Researcher: The target is a DUF222 domain-containing protein from Chloroflexota.

Target sequence: MNPLDEKTVEAVQQRAKDGRLGCADAFQIAGDLAVSPSMVGRAADALDVRLARCQLGLFGYGERKRIIVPAESVTADLEQAIREGLILGRLPCAVAWAIAVRFGIPRLEVASAAEKLEISLGQCQLGAF

Starting minibinder: RKFKLLRRKYRAGNIEVWWAEEDDREYTLILVRNSDGRVTQVQAITLNGWERLDYEDVELEEV

Modeller: Every structure and binding outcome here is a computational prediction, not a measurement.

Researcher: Binder I30 rests against target I87 and P92. What does I30R do?

Modeller: It scores far below the starting design, with no reliable binding arrangement predicted. A long, charged side chain probably suits that hydrophobic patch poorly.

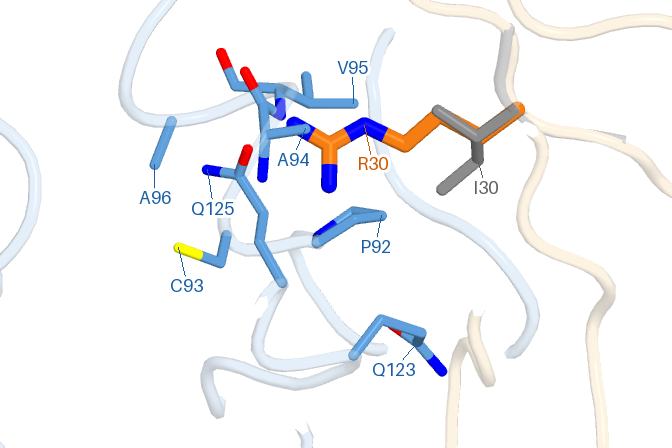
I30R overlaid on the earlier pose near target P92 and V95, with the old side chain gray, the new one orange and the target blue. These views use one predicted model apiece and draw its polar contacts as dashes; the text goes by what most predictions agree on, which may be fewer bonds.

Researcher: Binder D54 forms a salt bridge with target R42 and hydrogen-bonds to N2's backbone, while D57 bonds to the backbone of target M1 and N2. What about D54N with D57L?

Modeller: The pair underperforms in silico, and the binder's placement becomes uncertain. Removing those negative charges may cost polar contacts, but the swaps can't be judged separately.

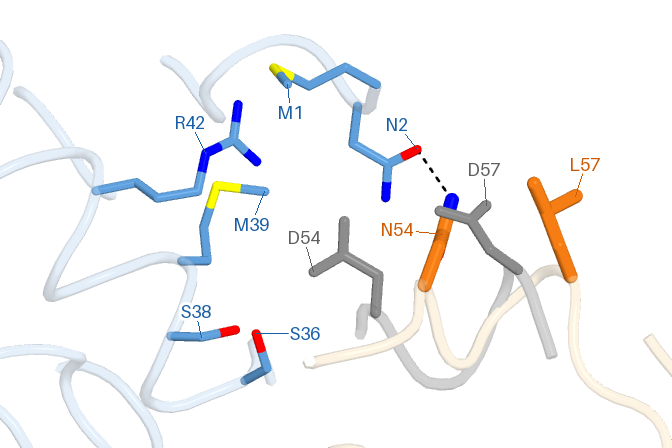
D54N and D57L beside target M1, N2 and R42.

Researcher: Binder Y10 lies against target E84, G85 and V95, and I15 against A94 and A98. How do Y10M and I15W fare?

Modeller: They score below the start, without a dependable pose. Losing the ring at 10 or adding bulk at 15 could be responsible.

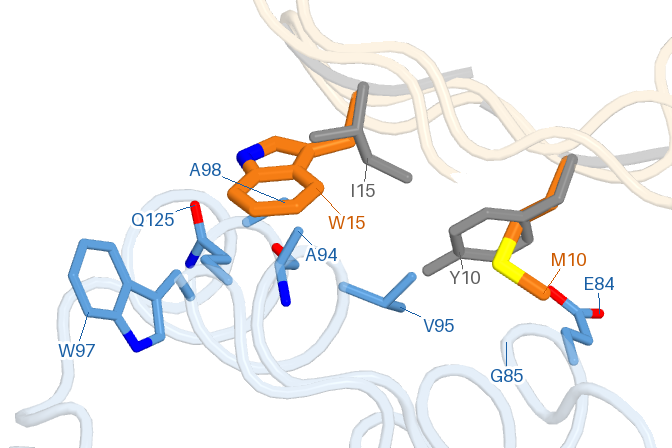
Y10M and I15W overlaid on the earlier pose near target E84, V95 and A98.

Researcher: Binder W50 leans on target Q123. And W50H?

Modeller: It scores far above the start and becomes the current lead. Histidine keeps the Q123 contact, and binder R52 gains hydrogen bonds to the backbone of target C124 and F129, though binder Q43 and D57 lose theirs to target Q123 and M1. The smaller ring may let R52 settle against that loop.

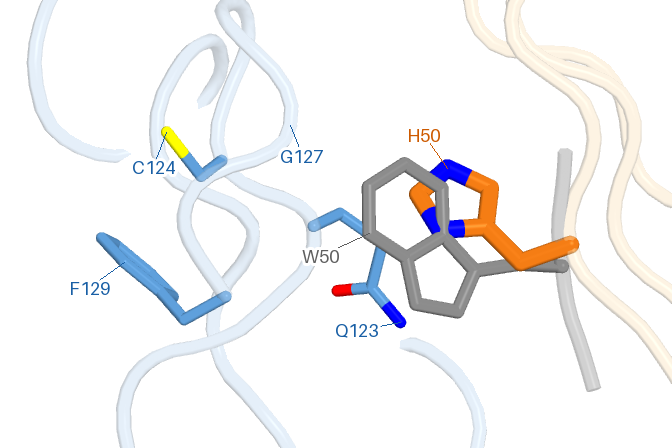
W50H with target Q123, C124 and F129.

Researcher: What happens with L47M, where the binder's leucine meets target L88?

Modeller: It is predicted to be tolerated, scoring about level, so the current lead stays. Methionine only grazes L88, which suggests close packing matters little here.

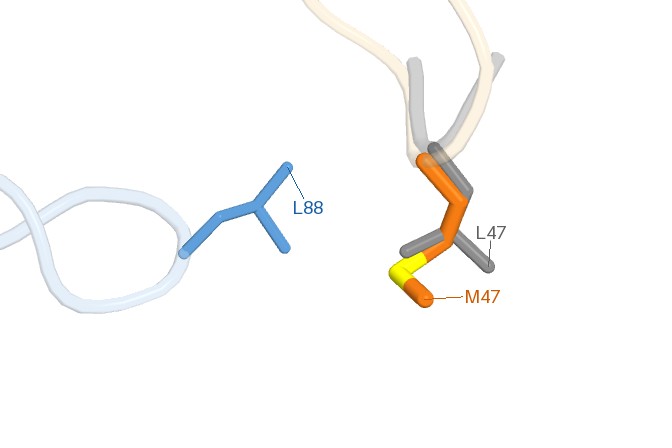
L47M next to target L88.

Researcher: Binder Q41 touches target P37 and hydrogen-bonds to Q125, while Q43 only brushes target Q123 and Q125. What of Q41K plus Q43Y?

Modeller: That design is predicted to be very damaging and yields no trustworthy pose. A new charge or a bulky ring might disturb the fit around Q125.

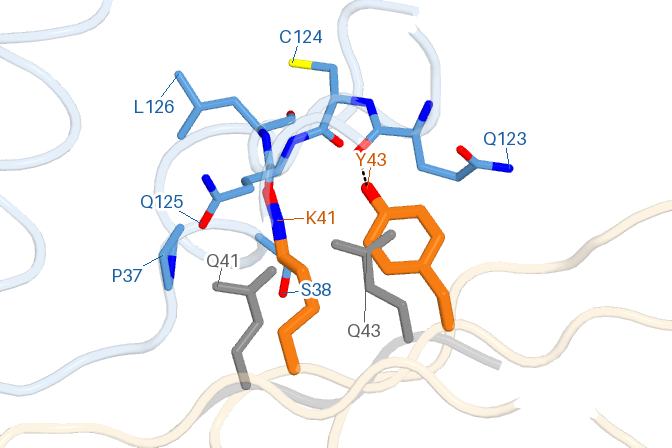
Q41K and Q43Y near target P37, Q123 and Q125.

Researcher: Binder R52 contacts target S38 and G127, besides bonding to the C124 and F129 backbone. How does R52K compare?

Modeller: It scores far below the current lead. Lysine still reaches S38, G127 and C124, and touches target Q125, but the F129 bond disappears. Arginine's broad guanidinium group can probably bridge backbone carbonyls that lysine's amine cannot span.

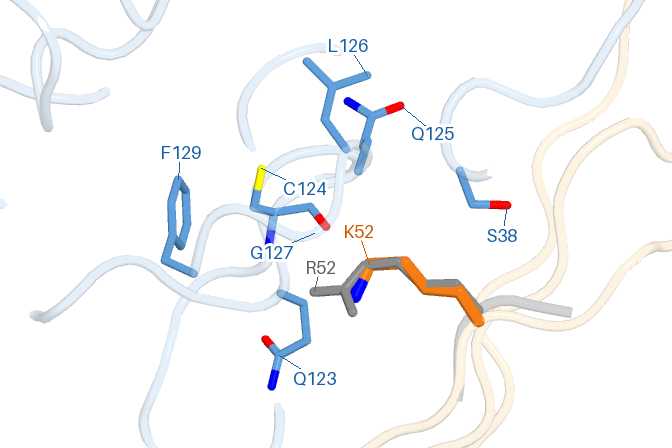
R52K among target S38, C124, G127 and F129.

Researcher: And Q43E, at the binder glutamine that skims target Q123 and Q125?

Modeller: It underperforms badly in silico, leaving the pose unresolved. The shape hardly changes, so the added charge or lost hydrogen-bond donor may be the trouble.

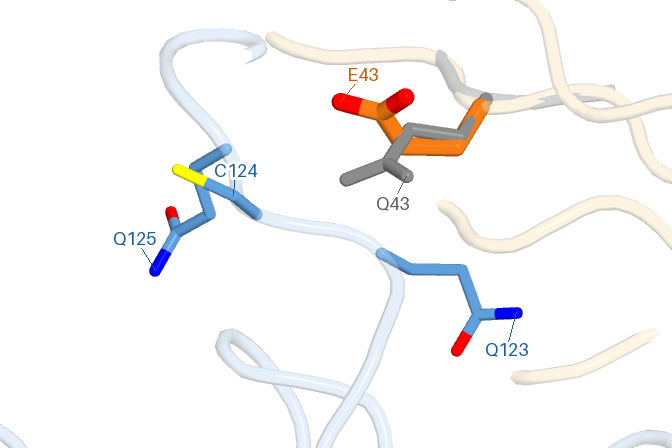
Q43E overlaid on the earlier pose by target Q123, C124 and Q125.

Researcher: Take Q41D with Y55P. Binder Q41 contacts target P37 and Q125, and Y55 grazes target A34.

Modeller: Together they score below the current lead. Aspartate keeps P37 but loses Q125, proline brushes target S36, and binder Q43 regains its bond to target Q123. Aspartate may be too short, though this design doesn't isolate it.

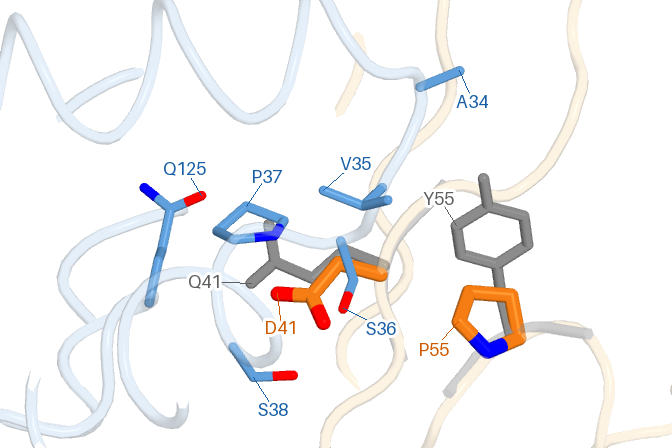
Q41D and Y55P near target A34, S36, P37 and Q125.

Researcher: What about Y10D and I15L, where the binder covers target E84, G85 and V95, and A94 and A98, respectively?

Modeller: The combination is predicted to be highly damaging, and no firm pose emerges. Aspartate would put a negative charge near E84 and uncover V95, but leucine may contribute too.

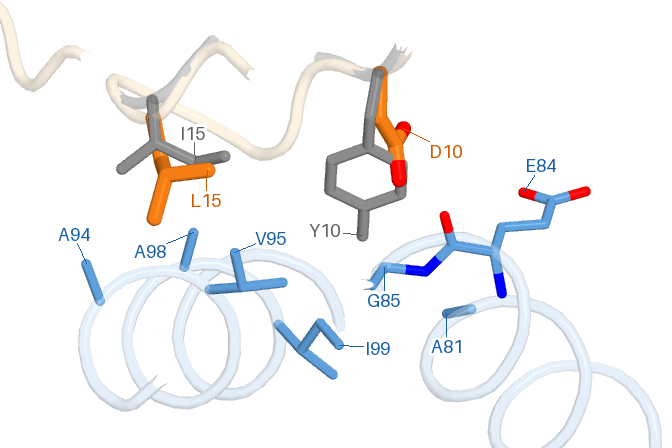
Y10D and I15L overlaid on the earlier pose near target E84, V95 and A98.

Researcher: How does Q41A do, replacing the binder side chain that meets target P37 and Q125?

Modeller: It underperforms the current lead in silico. Alanine scarcely reaches P37 and misses Q125. New hydrogen bonds, from binder Q43 to target Q123 and binder D54 to target S36 and S38, apparently don't compensate.

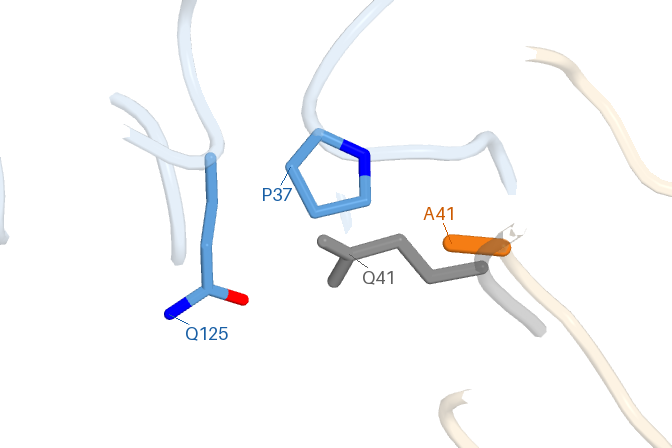
Q41A with target P37 and Q125.

Researcher: And Q43S, given the binder glutamine's light contact with target Q123 and Q125?

Modeller: The design scores far below the current lead. Serine makes no lasting contact with the target, but losing so light a touch doesn't explain so large a drop.

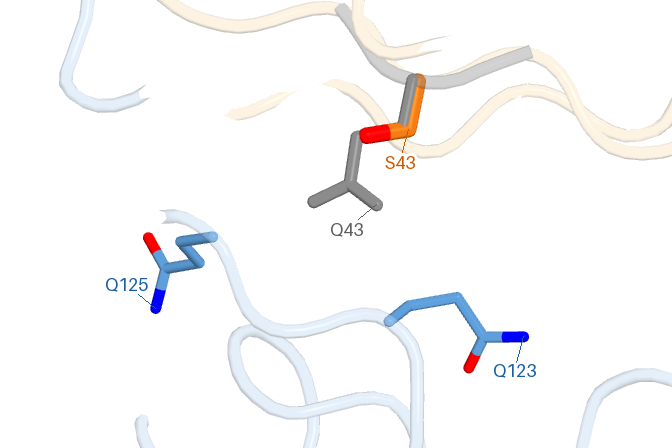
Q43S with target Q123 and Q125.

Researcher: Binder I15 sits against target A94 and A98, and V17 against target I87. What do I15F and V17Q give?

Modeller: They underperform by a wide margin in silico. Phenylalanine touches A94 and V95 but leaves A98, while glutamine stays against I87. Either the shifted packing or a polar amide on a hydrophobic surface could be at fault.

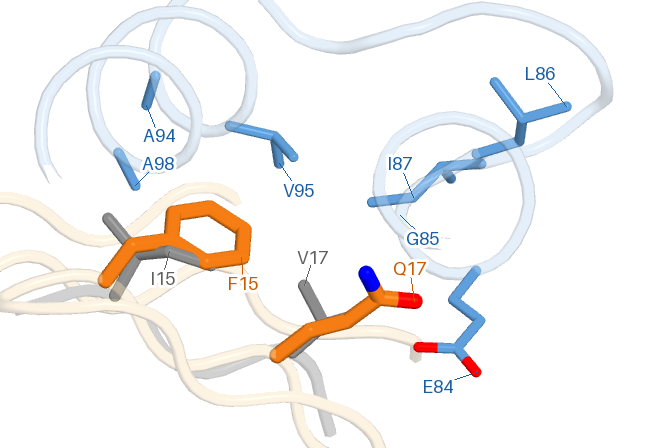
I15F and V17Q near target I87, A94, V95 and A98.

Researcher: Binder D24 is in a loop, with no persistent target contact. What does D24G do?

Modeller: It is predicted to be advantageous, and this design becomes the current lead. Glycine makes no steady contact either, so the interface offers no explanation. It might ease a turn in the binder.

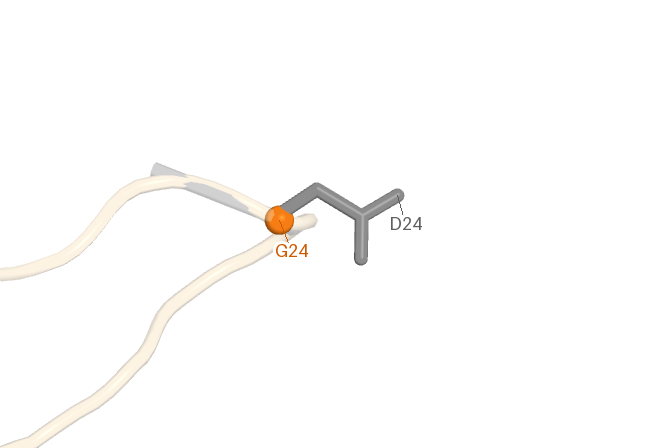
D24G, with no target residue close enough to draw.

Researcher: What about Q41D alone, at the binder position touching target P37 and bonding to Q125?

Modeller: It scores far below the current lead. P37 contact survives, but Q125 is lost, as are binder R52's bonds to target C124 and F129 and binder D54's to target N2. As with alanine, the shorter side chain seems unable to reach Q125.

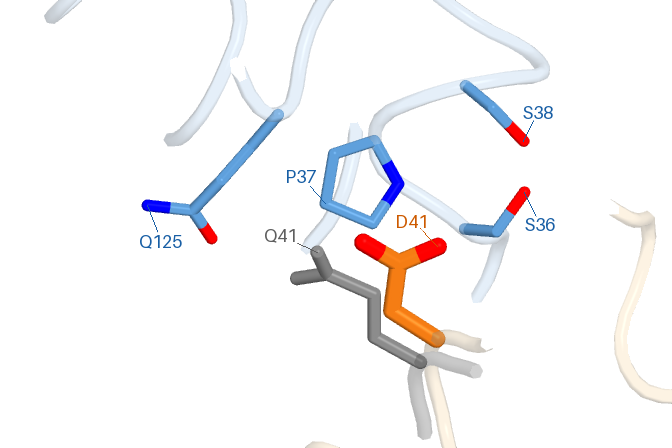
Q41D near target P37, S38 and Q125.

Researcher: Binder I45 nestles against target I87 and Q123, and T46 skims target L88. How do I45Y and T46V fare?

Modeller: They are predicted to be severely damaging, with no credible placement of the binder. Tyrosine may crowd I87, though valine's share is unknown.

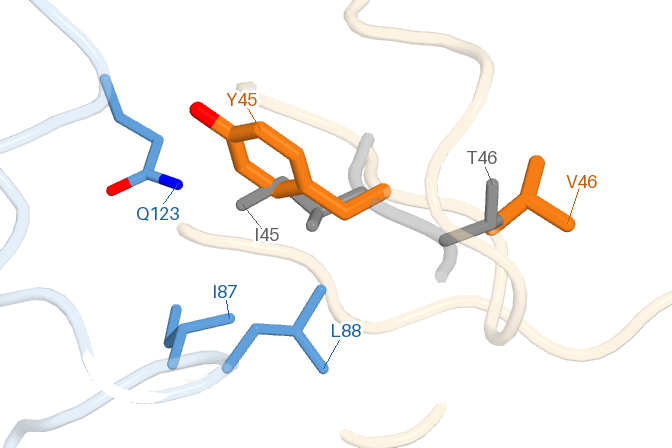
I45Y and T46V overlaid on the earlier pose by target I87, L88 and Q123.

Researcher: Binder E56 just brushes target N2. And E56D?

Modeller: It scores about the same, and the current lead is unchanged. Aspartate hydrogen-bonds to N2, while binder D54 loses a bond to N2 and binder Y55 loses one to target A34. The changes may cancel.

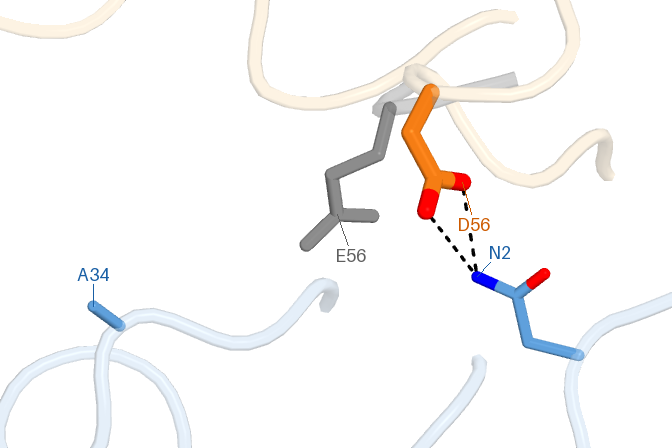
E56D beside target N2 and A34.

Researcher: Consider Y10F with Y55P. Binder Y10 covers target E84, G85 and V95, while Y55 now lies against target S36 and bonds to A34's backbone.

Modeller: This design outperforms the current lead in silico and replaces it. Phenylalanine keeps tyrosine's contacts and adds target I99, while proline only grazes S36. Binder K9 gains a bond to target E84's backbone, and binder A12 meets target A98. The ring may seat better without its hydroxyl, but neither swap can take sole credit.

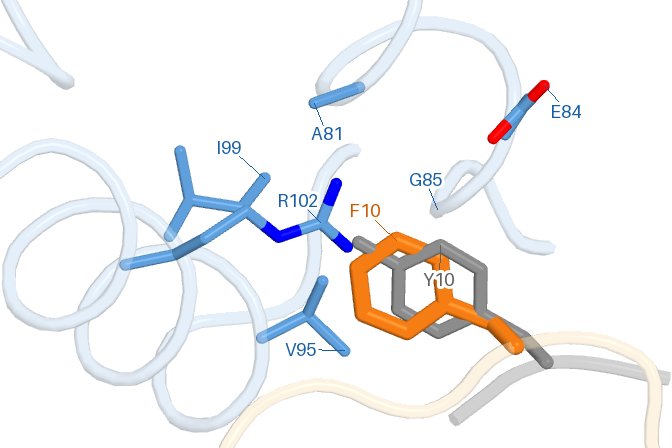
Y10F among target E84, G85, V95 and I99.

Researcher: What about F10T, where the binder's ring contacts target E84, G85, V95 and I99?

Modeller: It scores far below the current lead. Threonine hydrogen-bonds to E84's backbone but gives up the ring's packing, which suggests this site needs a broad nonpolar surface.

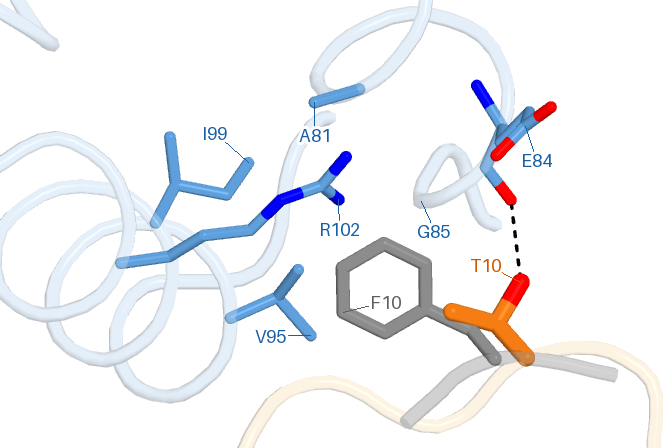
F10T among target E84, G85, V95 and I99.

Researcher: Which design is best overall?

Modeller: The one carrying W50H, D24G, Y10F and Y55P. It scores far above the start, with a confidently predicted interface.

Final sequence: RKFKLLRRKFRAGNIEVWWAEEDGREYTLILVRNSDGRVTQVQAITLNGHERLDPEDVELEEV

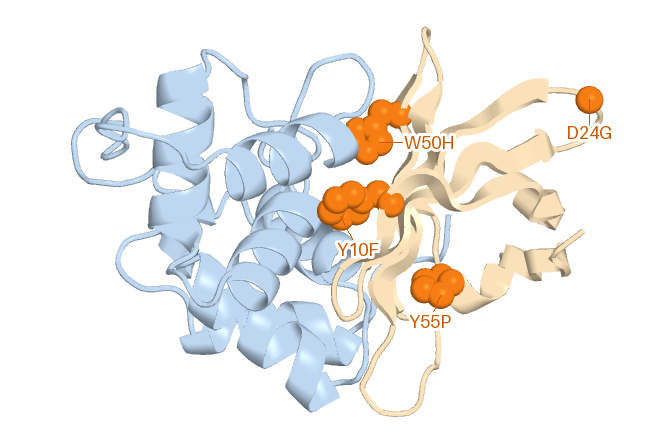
The final complex, with the target pale blue, the binder pale orange and side chains that differ from the start as orange spheres.

Researcher: So what does this target want from a binder?

Modeller: The predictions favor hydrophobic cover over target I87, P92 and the helix face from A94 to I99. That means an aromatic ring at binder position 10, with aliphatic I15, V17, I30 and I45 nearby, although among those aliphatic residues only I30 is swapped alone.

Along the target's loop from Q123 to F129, they favor binder Q41 bonding to Q125, glutamine at 43, histidine over tryptophan at 50, and R52 bridging the backbone. Glycine is favored at binder 24, away from the interface, while positions 47 and 56 tolerate conservative swaps.

They argue against charged or small polar residues on the hydrophobic patch, shorter side chains at binder 41 or 43, glutamate at 43, lysine at 52, and removing both aspartates at 54 and 57.